Designing a nanobody against a Flavobacteriaceae antibiotic biosynthesis monooxygenase

The target was an antibiotic biosynthesis monooxygenase from Flavobacteriaceae: MGLSNCETNKENELLDRISKLENEGQLVVQIAELVIDPNKLEAYTVLLQEGIKASVEIEPGVLSLYAMADKEQPNKITVVEIYAGMAAYESHITSPHFLKYKNGTLAMVESLVLTRTIPIIFAAKSN

The starting nanobody, numbered sequentially along the chain, was: QVQLVESGGGLVQAGDSLRLSCAASGRTFDLLMAGWFRQALGKEREFVAVINWFDDSTYYTDSVKGRFTISRDNAKNTVYLQMNSLKPEDTAVYYCARYERYTRNYDNLEEKVDYWGQGTQVTVSS

Modelled complex:
């Protein structure tokens, strides 16, 4: 047993980074609300999943992207987005994997509303 | 906050051209569409043109199709309205509009505007 039984969980490291950036006033926290053509929802969802996975894997400044569908109207999709700062957000929206998603889904998106938010708290259970 | 500064209006003769400009400043990263409206004296404000900031797709009211062109310059965060073959019927105050949303539904675009410019007068004499 090492000197510390307090080895940090990697999920705690993300939350610590988010908290530090929030305290420094740097975070970009945004909600995207989309209405998707119901007849194209399955195809849209594949492209959304691919775009999110690529963004989180490739871009260190994309801290979290959570997407969810309304239970009763699953073509109404919400994405909660956390970026390390404005530079990270601007890099994300010009990245090849984001543009692949955007260009591939343009015909499927009936509307999009983007809302910048002020975060109150980010919490997740530790392992 | 977003501020919109319009320019390029004036007095011209029928058949002339004008280019209107509308520069946006402030928090502009959420602006997904831009448009132009106009209001002639004694009339309701009417839609003229809109551009999608993502793919440059455009939509125009019928009376200006083929004569007016909406365009943008991302580096300057500026939208333009090139007005060719002007007619006396085009006389109006022209208003820049910016949107925090994207939609393919062009119904009721005026009600969806998030930011308005103060307007610039265009007068076309016969």
């Amino acid at each position: 047993m090492g000197l510390s039984n307090c080895e940090t969980n990697k999920e705690n490291e993300l939350l610590d980074r988010i908290s530090k950036l929030e305290n420094e006033g740097q975070l970009v926290v945004q909600i995207a609300e989309l209405v998707i053509d119901p007849n194209k929802l399955e195809a849209y969802t594949v492209l959304l999943q691919e775009g999110i996975k690529a963004s989180v894997e490739i871009e260190p400044g994309v801290l979290s992207l959570y997407a969810m569908a309304d239970k009763e109207q699953p073509n109404k999709i919400t994405v909660v987005e956390i970026y390390a700062g404005m530079a990270a957000y601007e890099s994300h929206i010009t990245s090849p994997h984001f543009l692949k998603y955007k260009n591939g889904t343009l015909a499927m998106v009936e509307s999009l509303v983007l809302t910048r938010t002020i975060p109150i708290i980010f919490a997740a259970k530790s392992n | 906050q977003v501020q919109l500064v319009e320019s390029g209006g004036g007095l011209v003769q029928a058949g002339d051209s004008l280019r209107l400009s509308c520069a946006a400043s402030g928090r502009t990263f959420d602006l997904l569409m831009a448009g132009w409206f106009r209001q002639a004296l004694g009339k309701e404000r009417e839609f003229v043109a809109v551009i999608n900031w993502f793919d440059d797709s455009t939509y125009y009211t019928d009376s200006v199709k083929g004569r007016f062109t909406i365009s943008r310059d991302n580096a300057k965060n500026t939208v333009y309205l090139q007005m060719n073959s002007l007619k006396p019927e085009d006389t109006a105050v022209y208003y820049c509009a910016r949107y925090e949303r994207y939609t393919r539904n062009y119904d009721n675009l005026e009600e969806k505007v998030d930011y308005w410019g103060q307007g610039t007068q265009v007068t076309v004499s016969s």

Every structure here was predicted, and every effect on binding was a computational judgment of the modelled interface, with nothing measured.

L32N, in the binder's CDR1, meant a predicted loss for complex formation. Neither the starting design nor the mutant could be placed reliably on the target, so no contact explained it, and the start remained the parent.

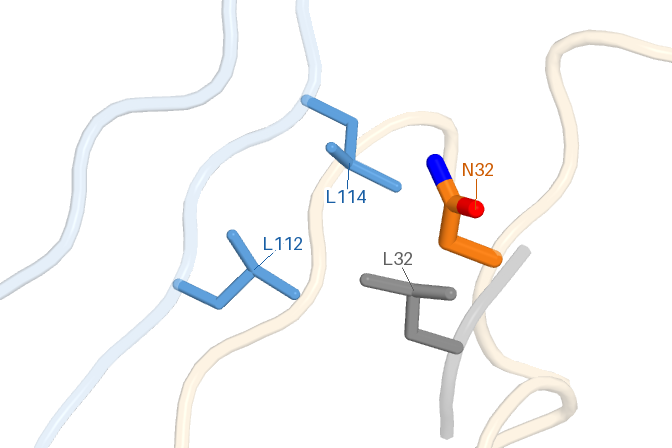
L32N beside target Leu112 and Leu114, with the old side chain gray, the new one orange and target residues blue. In every panel, a dashed line is a polar contact in that particular model; the description keeps to bonds found in a majority of the models.

The D55N/R101D mutant was predicted to engage the target less strongly than the parent did. It removed a negative charge from CDR2 and reversed a positive one in CDR3, but with the binding mode still unresolved, neither swap could be blamed. Both were dropped.

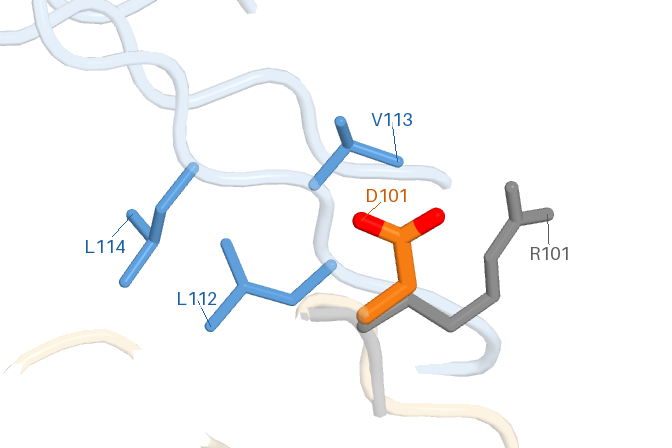
R101D with target Leu112, Val113 and Leu114.

Swapping in F54S left the nanobody a weaker predicted binder, and it was discarded. A large aromatic side chain in CDR2 had become a small polar one, though the models were too uncertain to say what the ring had touched.

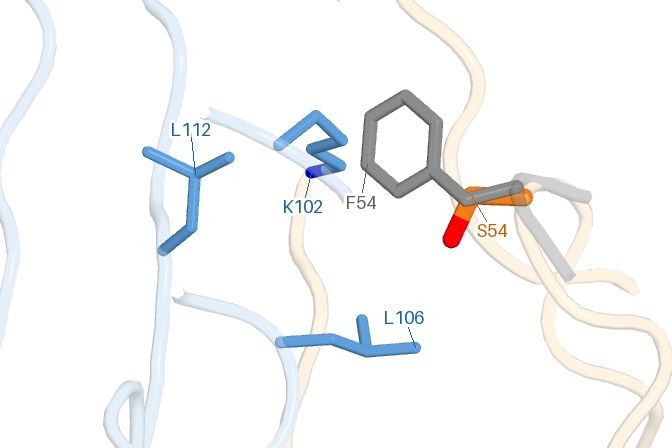
F54S with target Lys102, Leu106 and Leu112.

Against the target, the F54R/R104F form performed worse than the parent in the prediction. CDR2 traded a ring for a positive charge and CDR3 did the reverse. Again there was no trustworthy complex to interpret, and the parent stood.

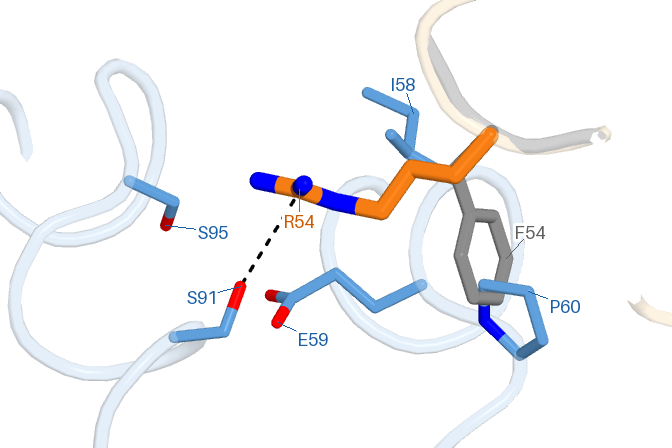
F54R, with the old binder laid onto the new pose, near target Ile58, Glu59, Pro60, Ser91 and Ser95.

F29Y/E100R brought a predicted gain in complex formation and became the parent. The nanobody now had a defined site, along the target strand running from Glu110 to Arg116. Binder Tyr29 rested against target Arg116, while binder Arg100 only grazed target Val113, Leu114 and Thr115. Either the added hydroxyl or the charge reversal could have helped, but their effects could not be separated.

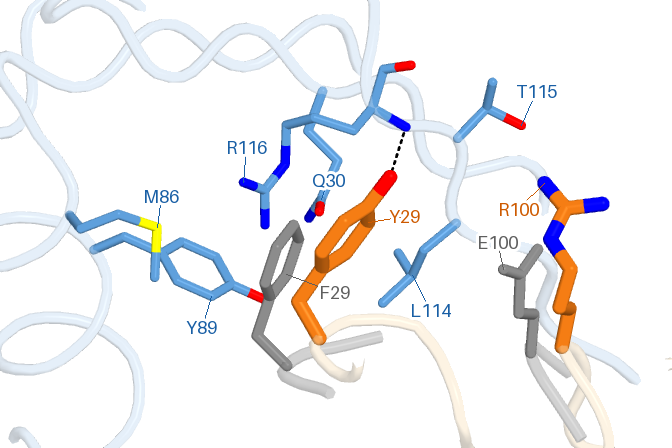
F29Y/E100R with target Gln30, Met86, Tyr89, Leu114, Thr115 and Arg116.

The D30N/F54Y mutant engaged the target more strongly in the model and was carried forward. Binder Asp30 had hardly reached target Leu114, whereas Asn30 packed against it and hydrogen-bonded to its backbone, perhaps because an amide can donate a hydrogen bond where a carboxylate cannot. Binder Tyr54 kept the phenylalanine's main-chain hydrogen bond to target Lys102 and its packing against the helical Lys102 and Leu106, and also reached Leu112 on the target strand. Binder Tyr29 picked up target Thr115. Either swap could have contributed.

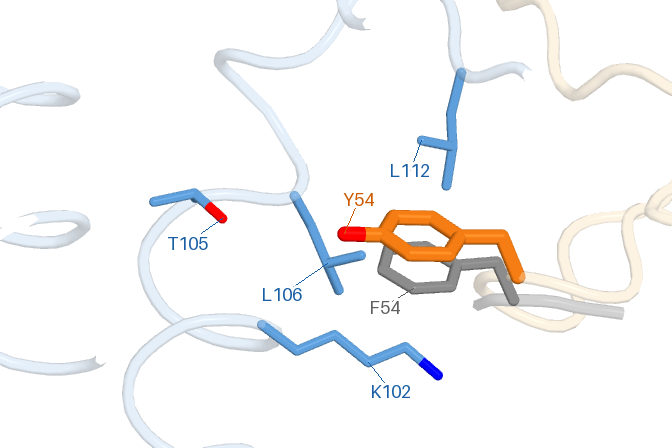
F54Y with target Lys102, Thr105, Leu106 and Leu112.

Introducing L32V/R104Y made for a far weaker predicted binder, and the parent was retained. Binder Leu32 had lain against target Leu112 and Leu114, and binder Arg104 had leaned on target Glu110, their backbones hydrogen-bonded. The mutant no longer docked convincingly. Valine may have fallen short of the leucines, or tyrosine may have suited the acidic neighbor less well than arginine.

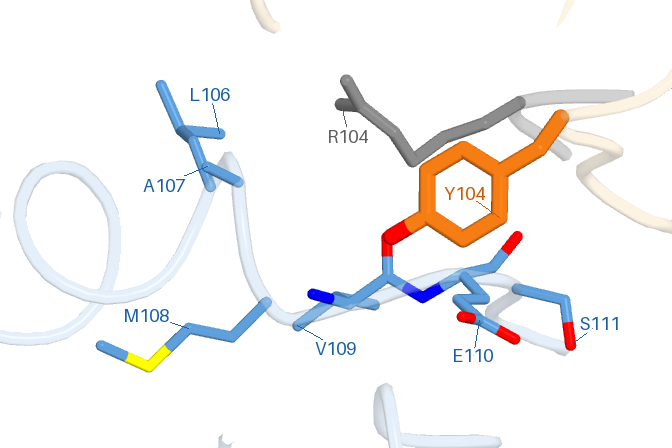
R104Y, with the mutant laid onto the parent's pose, beside target Leu106 through Ser111.

The L32S/Y102T form fared far worse than the parent in the calculation and was rejected. Binder Tyr102 had covered target Val109, Ser111 and Leu112 and paired its backbone with that of Leu112, which binder Leu32 also touched. With both side chains shortened, no dependable placement remained. Loss of cover around target Leu112 was a plausible cause, though each swap's share was unknown.

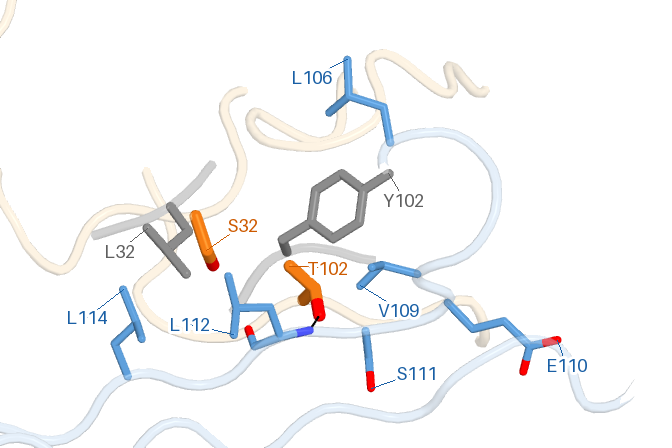
L32S/Y102T with target Leu106, Val109, Glu110, Ser111, Leu112 and Leu114.

For L32M, the computed consequence was a gain in binding, and the swap was kept. Binder Met32 held on to target Leu112 but, in this model, gave up Leu114. Nearby, binder Arg101 gained a hydrogen bond to target Ser111 and packing against Val113, and the backbone of binder Tyr102 also bonded to Ser111. A flexible, unbranched hydrophobe may have let CDR3 settle more closely along the strand.

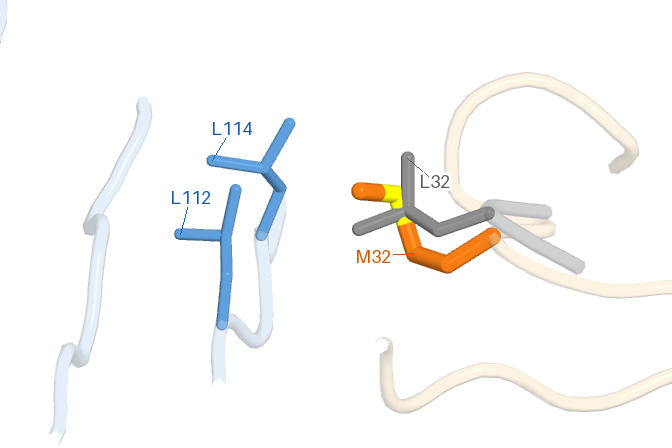
L32M with target Leu112 and Leu114.

The T103R mutant was predicted to bind more strongly than the parent and replaced it. Like the threonine before it, binder Arg103 merely brushed target Glu110. The contacts shifted around it: binder Arg101 now packed against target Ser111 and binder Arg104 against target Ala107, while binder Tyr102 lost its backbone bond to Ser111. Extra positive charge near the glutamate may have helped, but the residue's own contacts did not explain the gain.

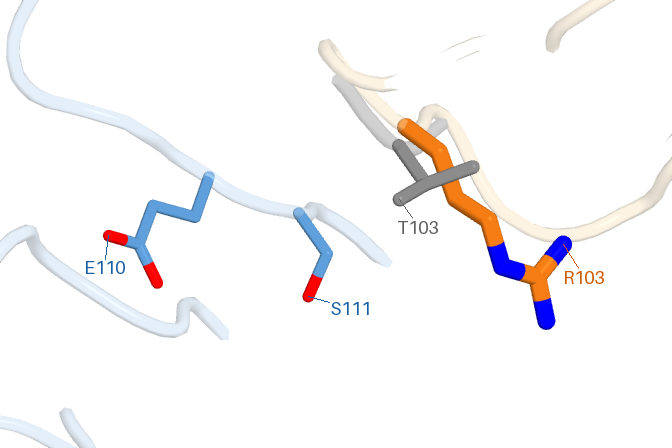
T103R with target Glu110 and Ser111.

Swapping in R104I left a far weaker binder in the prediction, so the arginine stayed. Binder Arg104 had touched target Ala107 and shared a main-chain hydrogen bond with target Glu110, and without it the complex lost any reliable arrangement. Isoleucine could in principle make the same bond, which pointed to the side chain's charge or its influence on loop shape. That fitted the earlier losses involving phenylalanine and tyrosine here.

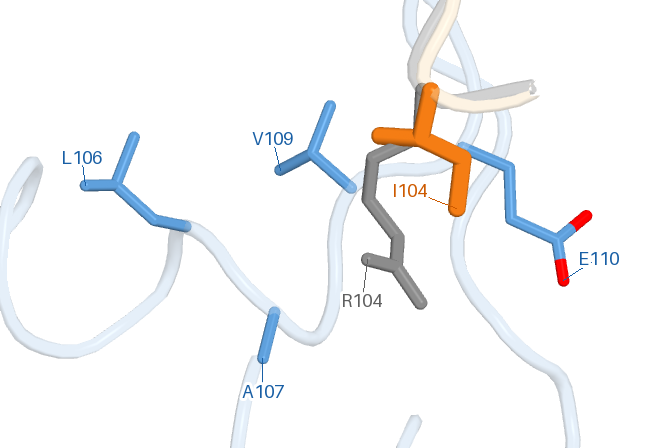
R104I, with the mutant laid onto the parent's pose, beside target Leu106, Ala107, Val109 and Glu110.

The Y29F/Y54F form performed worse than the parent in the model, and both tyrosines were retained. Binder Phe29 still lay against target Arg116. Binder Phe54 kept its contacts with target Lys102 and Leu106 but no longer reached Leu112, and binder Asp55 came away from target Leu106. The visible losses were thus in CDR2, although an effect of the missing hydroxyl at position 29 could not be excluded.

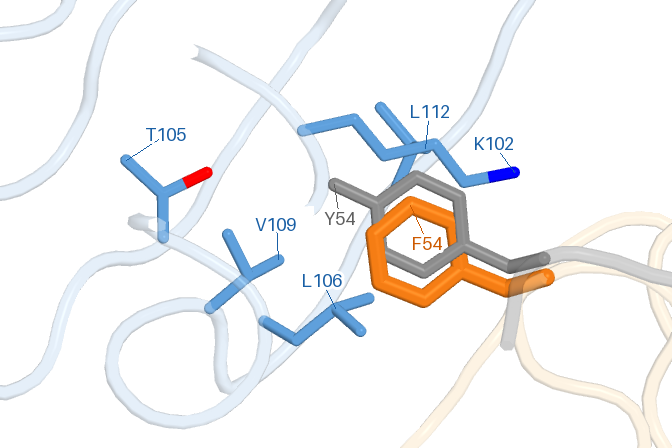
Y54F with target Lys102, Thr105, Leu106, Val109 and Leu112.

R101Y caused a large predicted loss in complex formation and was dropped. Binder Arg101 had hydrogen-bonded to target Ser111 and packed against both it and Val113, whereas the tyrosine only skimmed target Leu112 and Val113. A renewed contact between binder Tyr29 and target Thr115 did not compensate. The broad, rigid ring probably could not lie against the strand as arginine's flexible stem had.

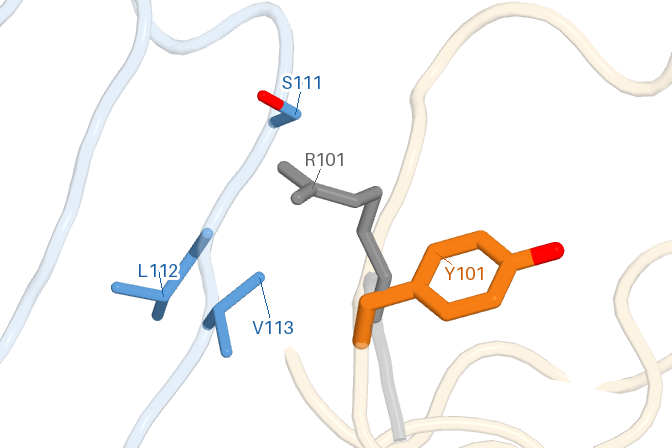
R101Y with target Ser111, Leu112 and Val113.

The Y54V mutant was computed to engage the target far less strongly than the parent, which stayed in place. Binder Val54 still touched target Lys102 but lost the main-chain hydrogen bond to it, along with the packing against Leu106 and Leu112. Binder Tyr29 again gained target Thr115, to no avail. This single swap suggested that position 54 needed a side chain long enough to bridge the target's helix and strand.

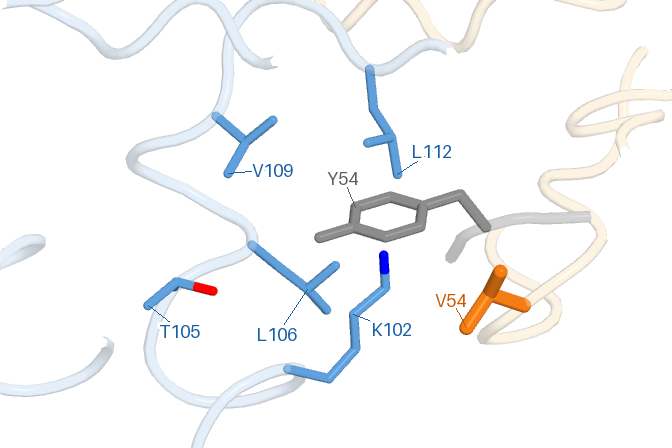
Y54V with target Lys102, Thr105, Leu106, Val109 and Leu112.

Putting in R101V made the nanobody a stronger predicted binder and gave a new parent. Binder Val101 gave up arginine's hydrogen bond and packing with target Ser111, keeping only the contact with Val113, so the contacts alone did not account for the gain. Valine favors an extended backbone and offers a compact nonpolar partner for another valine. That may have suited the strand better than arginine, bulky tyrosine or the aspartate tried earlier.

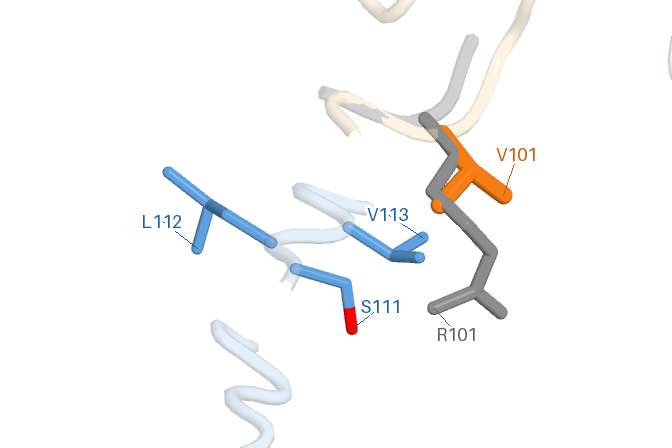
R101V with target Ser111, Leu112 and Val113.

Against the target, the Y29N/N30V form outperformed the parent in the prediction and was adopted. Binder Tyr29 had packed against target Arg116; Asn29 instead hydrogen-bonded to that residue's backbone and rested on Thr115. Binder Asn30 had bonded to the backbones of target Leu114 and Arg116 and touched Leu114 and Thr115; Val30 simply packed against Leu114 and Arg116. Binder Arg100 also gained a hydrogen bond to the backbone of target Leu114. The pair seemed to have redistributed the work, adding a hydrophobic side chain while the target backbone found other polar partners, though neither swap was tested alone.

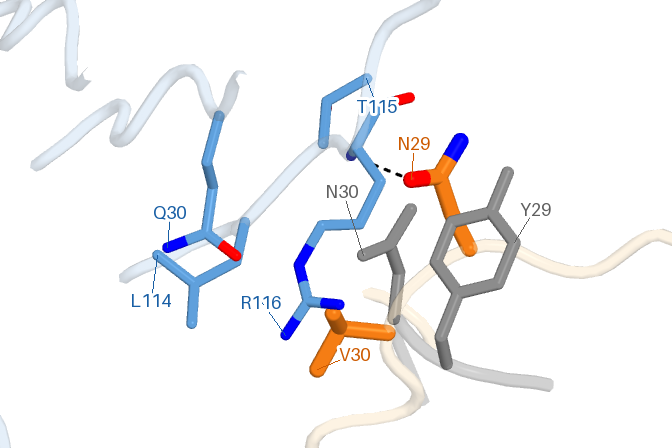
Y29N/N30V with target Gln30, Leu114, Thr115 and Arg116.

For Y102N, the predicted consequence was a large loss of binding, and the parent was kept. Binder Asn102 preserved the main-chain hydrogen bond with target Leu112 but lost the ring's packing against Ser111 and Leu112. Backbone pairing was apparently insufficient without a large side chain over it, in keeping with the earlier mutant that carried threonine here.

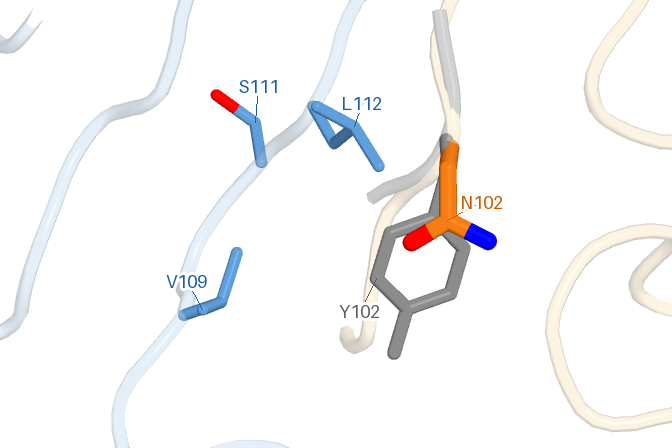
Y102N with target Val109, Ser111 and Leu112.

The best design therefore carried F29N/D30V/L32M/F54Y/E100R/R101V/T103R. It was predicted to bind far better than the start, with a confidently modelled interface, and its sequence was: QVQLVESGGGLVQAGDSLRLSCAASGRTNVLMMAGWFRQALGKEREFVAVINWYDDSTYYTDSVKGRFTISRDNAKNTVYLQMNSLKPEDTAVYYCARYRVYRRNYDNLEEKVDYWGQGTQVTVSS

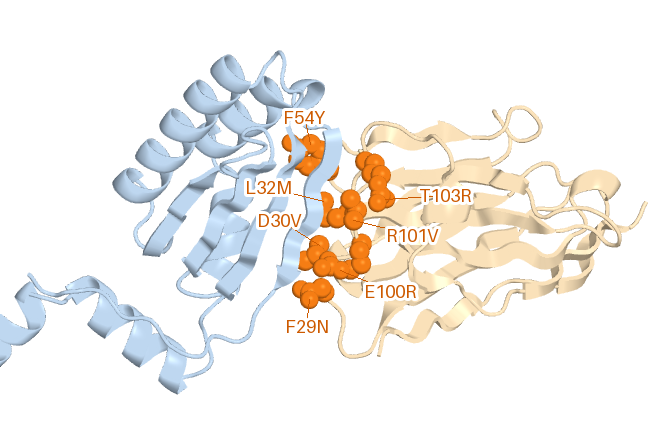
The whole final complex, with the target pale blue, the binder pale orange and side chains that differ from the start as orange spheres.

Taken together, the predictions favored a binder that followed the target strand from Glu110 to Arg116, hydrogen-bonding to its backbone and covering its nonpolar side chains. In CDR3, that meant Arg100 bonding to target Leu114 and Thr115, a compact Val101 against target Val113, and an aromatic Tyr102 lying over target Ser111 and Leu112 while pairing with the Leu112 backbone. Arginine was preferred at binder positions 103 and 104, near target Glu110, although only Arg104 made substantial contact.

In CDR2, the models favored Tyr54, spanning from target Lys102 and Leu106 to Val109 and Leu112. In CDR1, they favored a flexible, hydrophobic Met32 against target Leu112 and Leu114, and the combination of a polar Asn29 for the target backbone with a nonpolar Val30 for packing.

The swaps to avoid, on these predictions, were those that shrank the binder's rings at 54 or 102, put a bulky ring at 101, or replaced Arg104 with a hydrophobic residue. Small or polar side chains at 32 also looked unfavorable, though that evidence came from double mutants or from designs with no settled binding mode.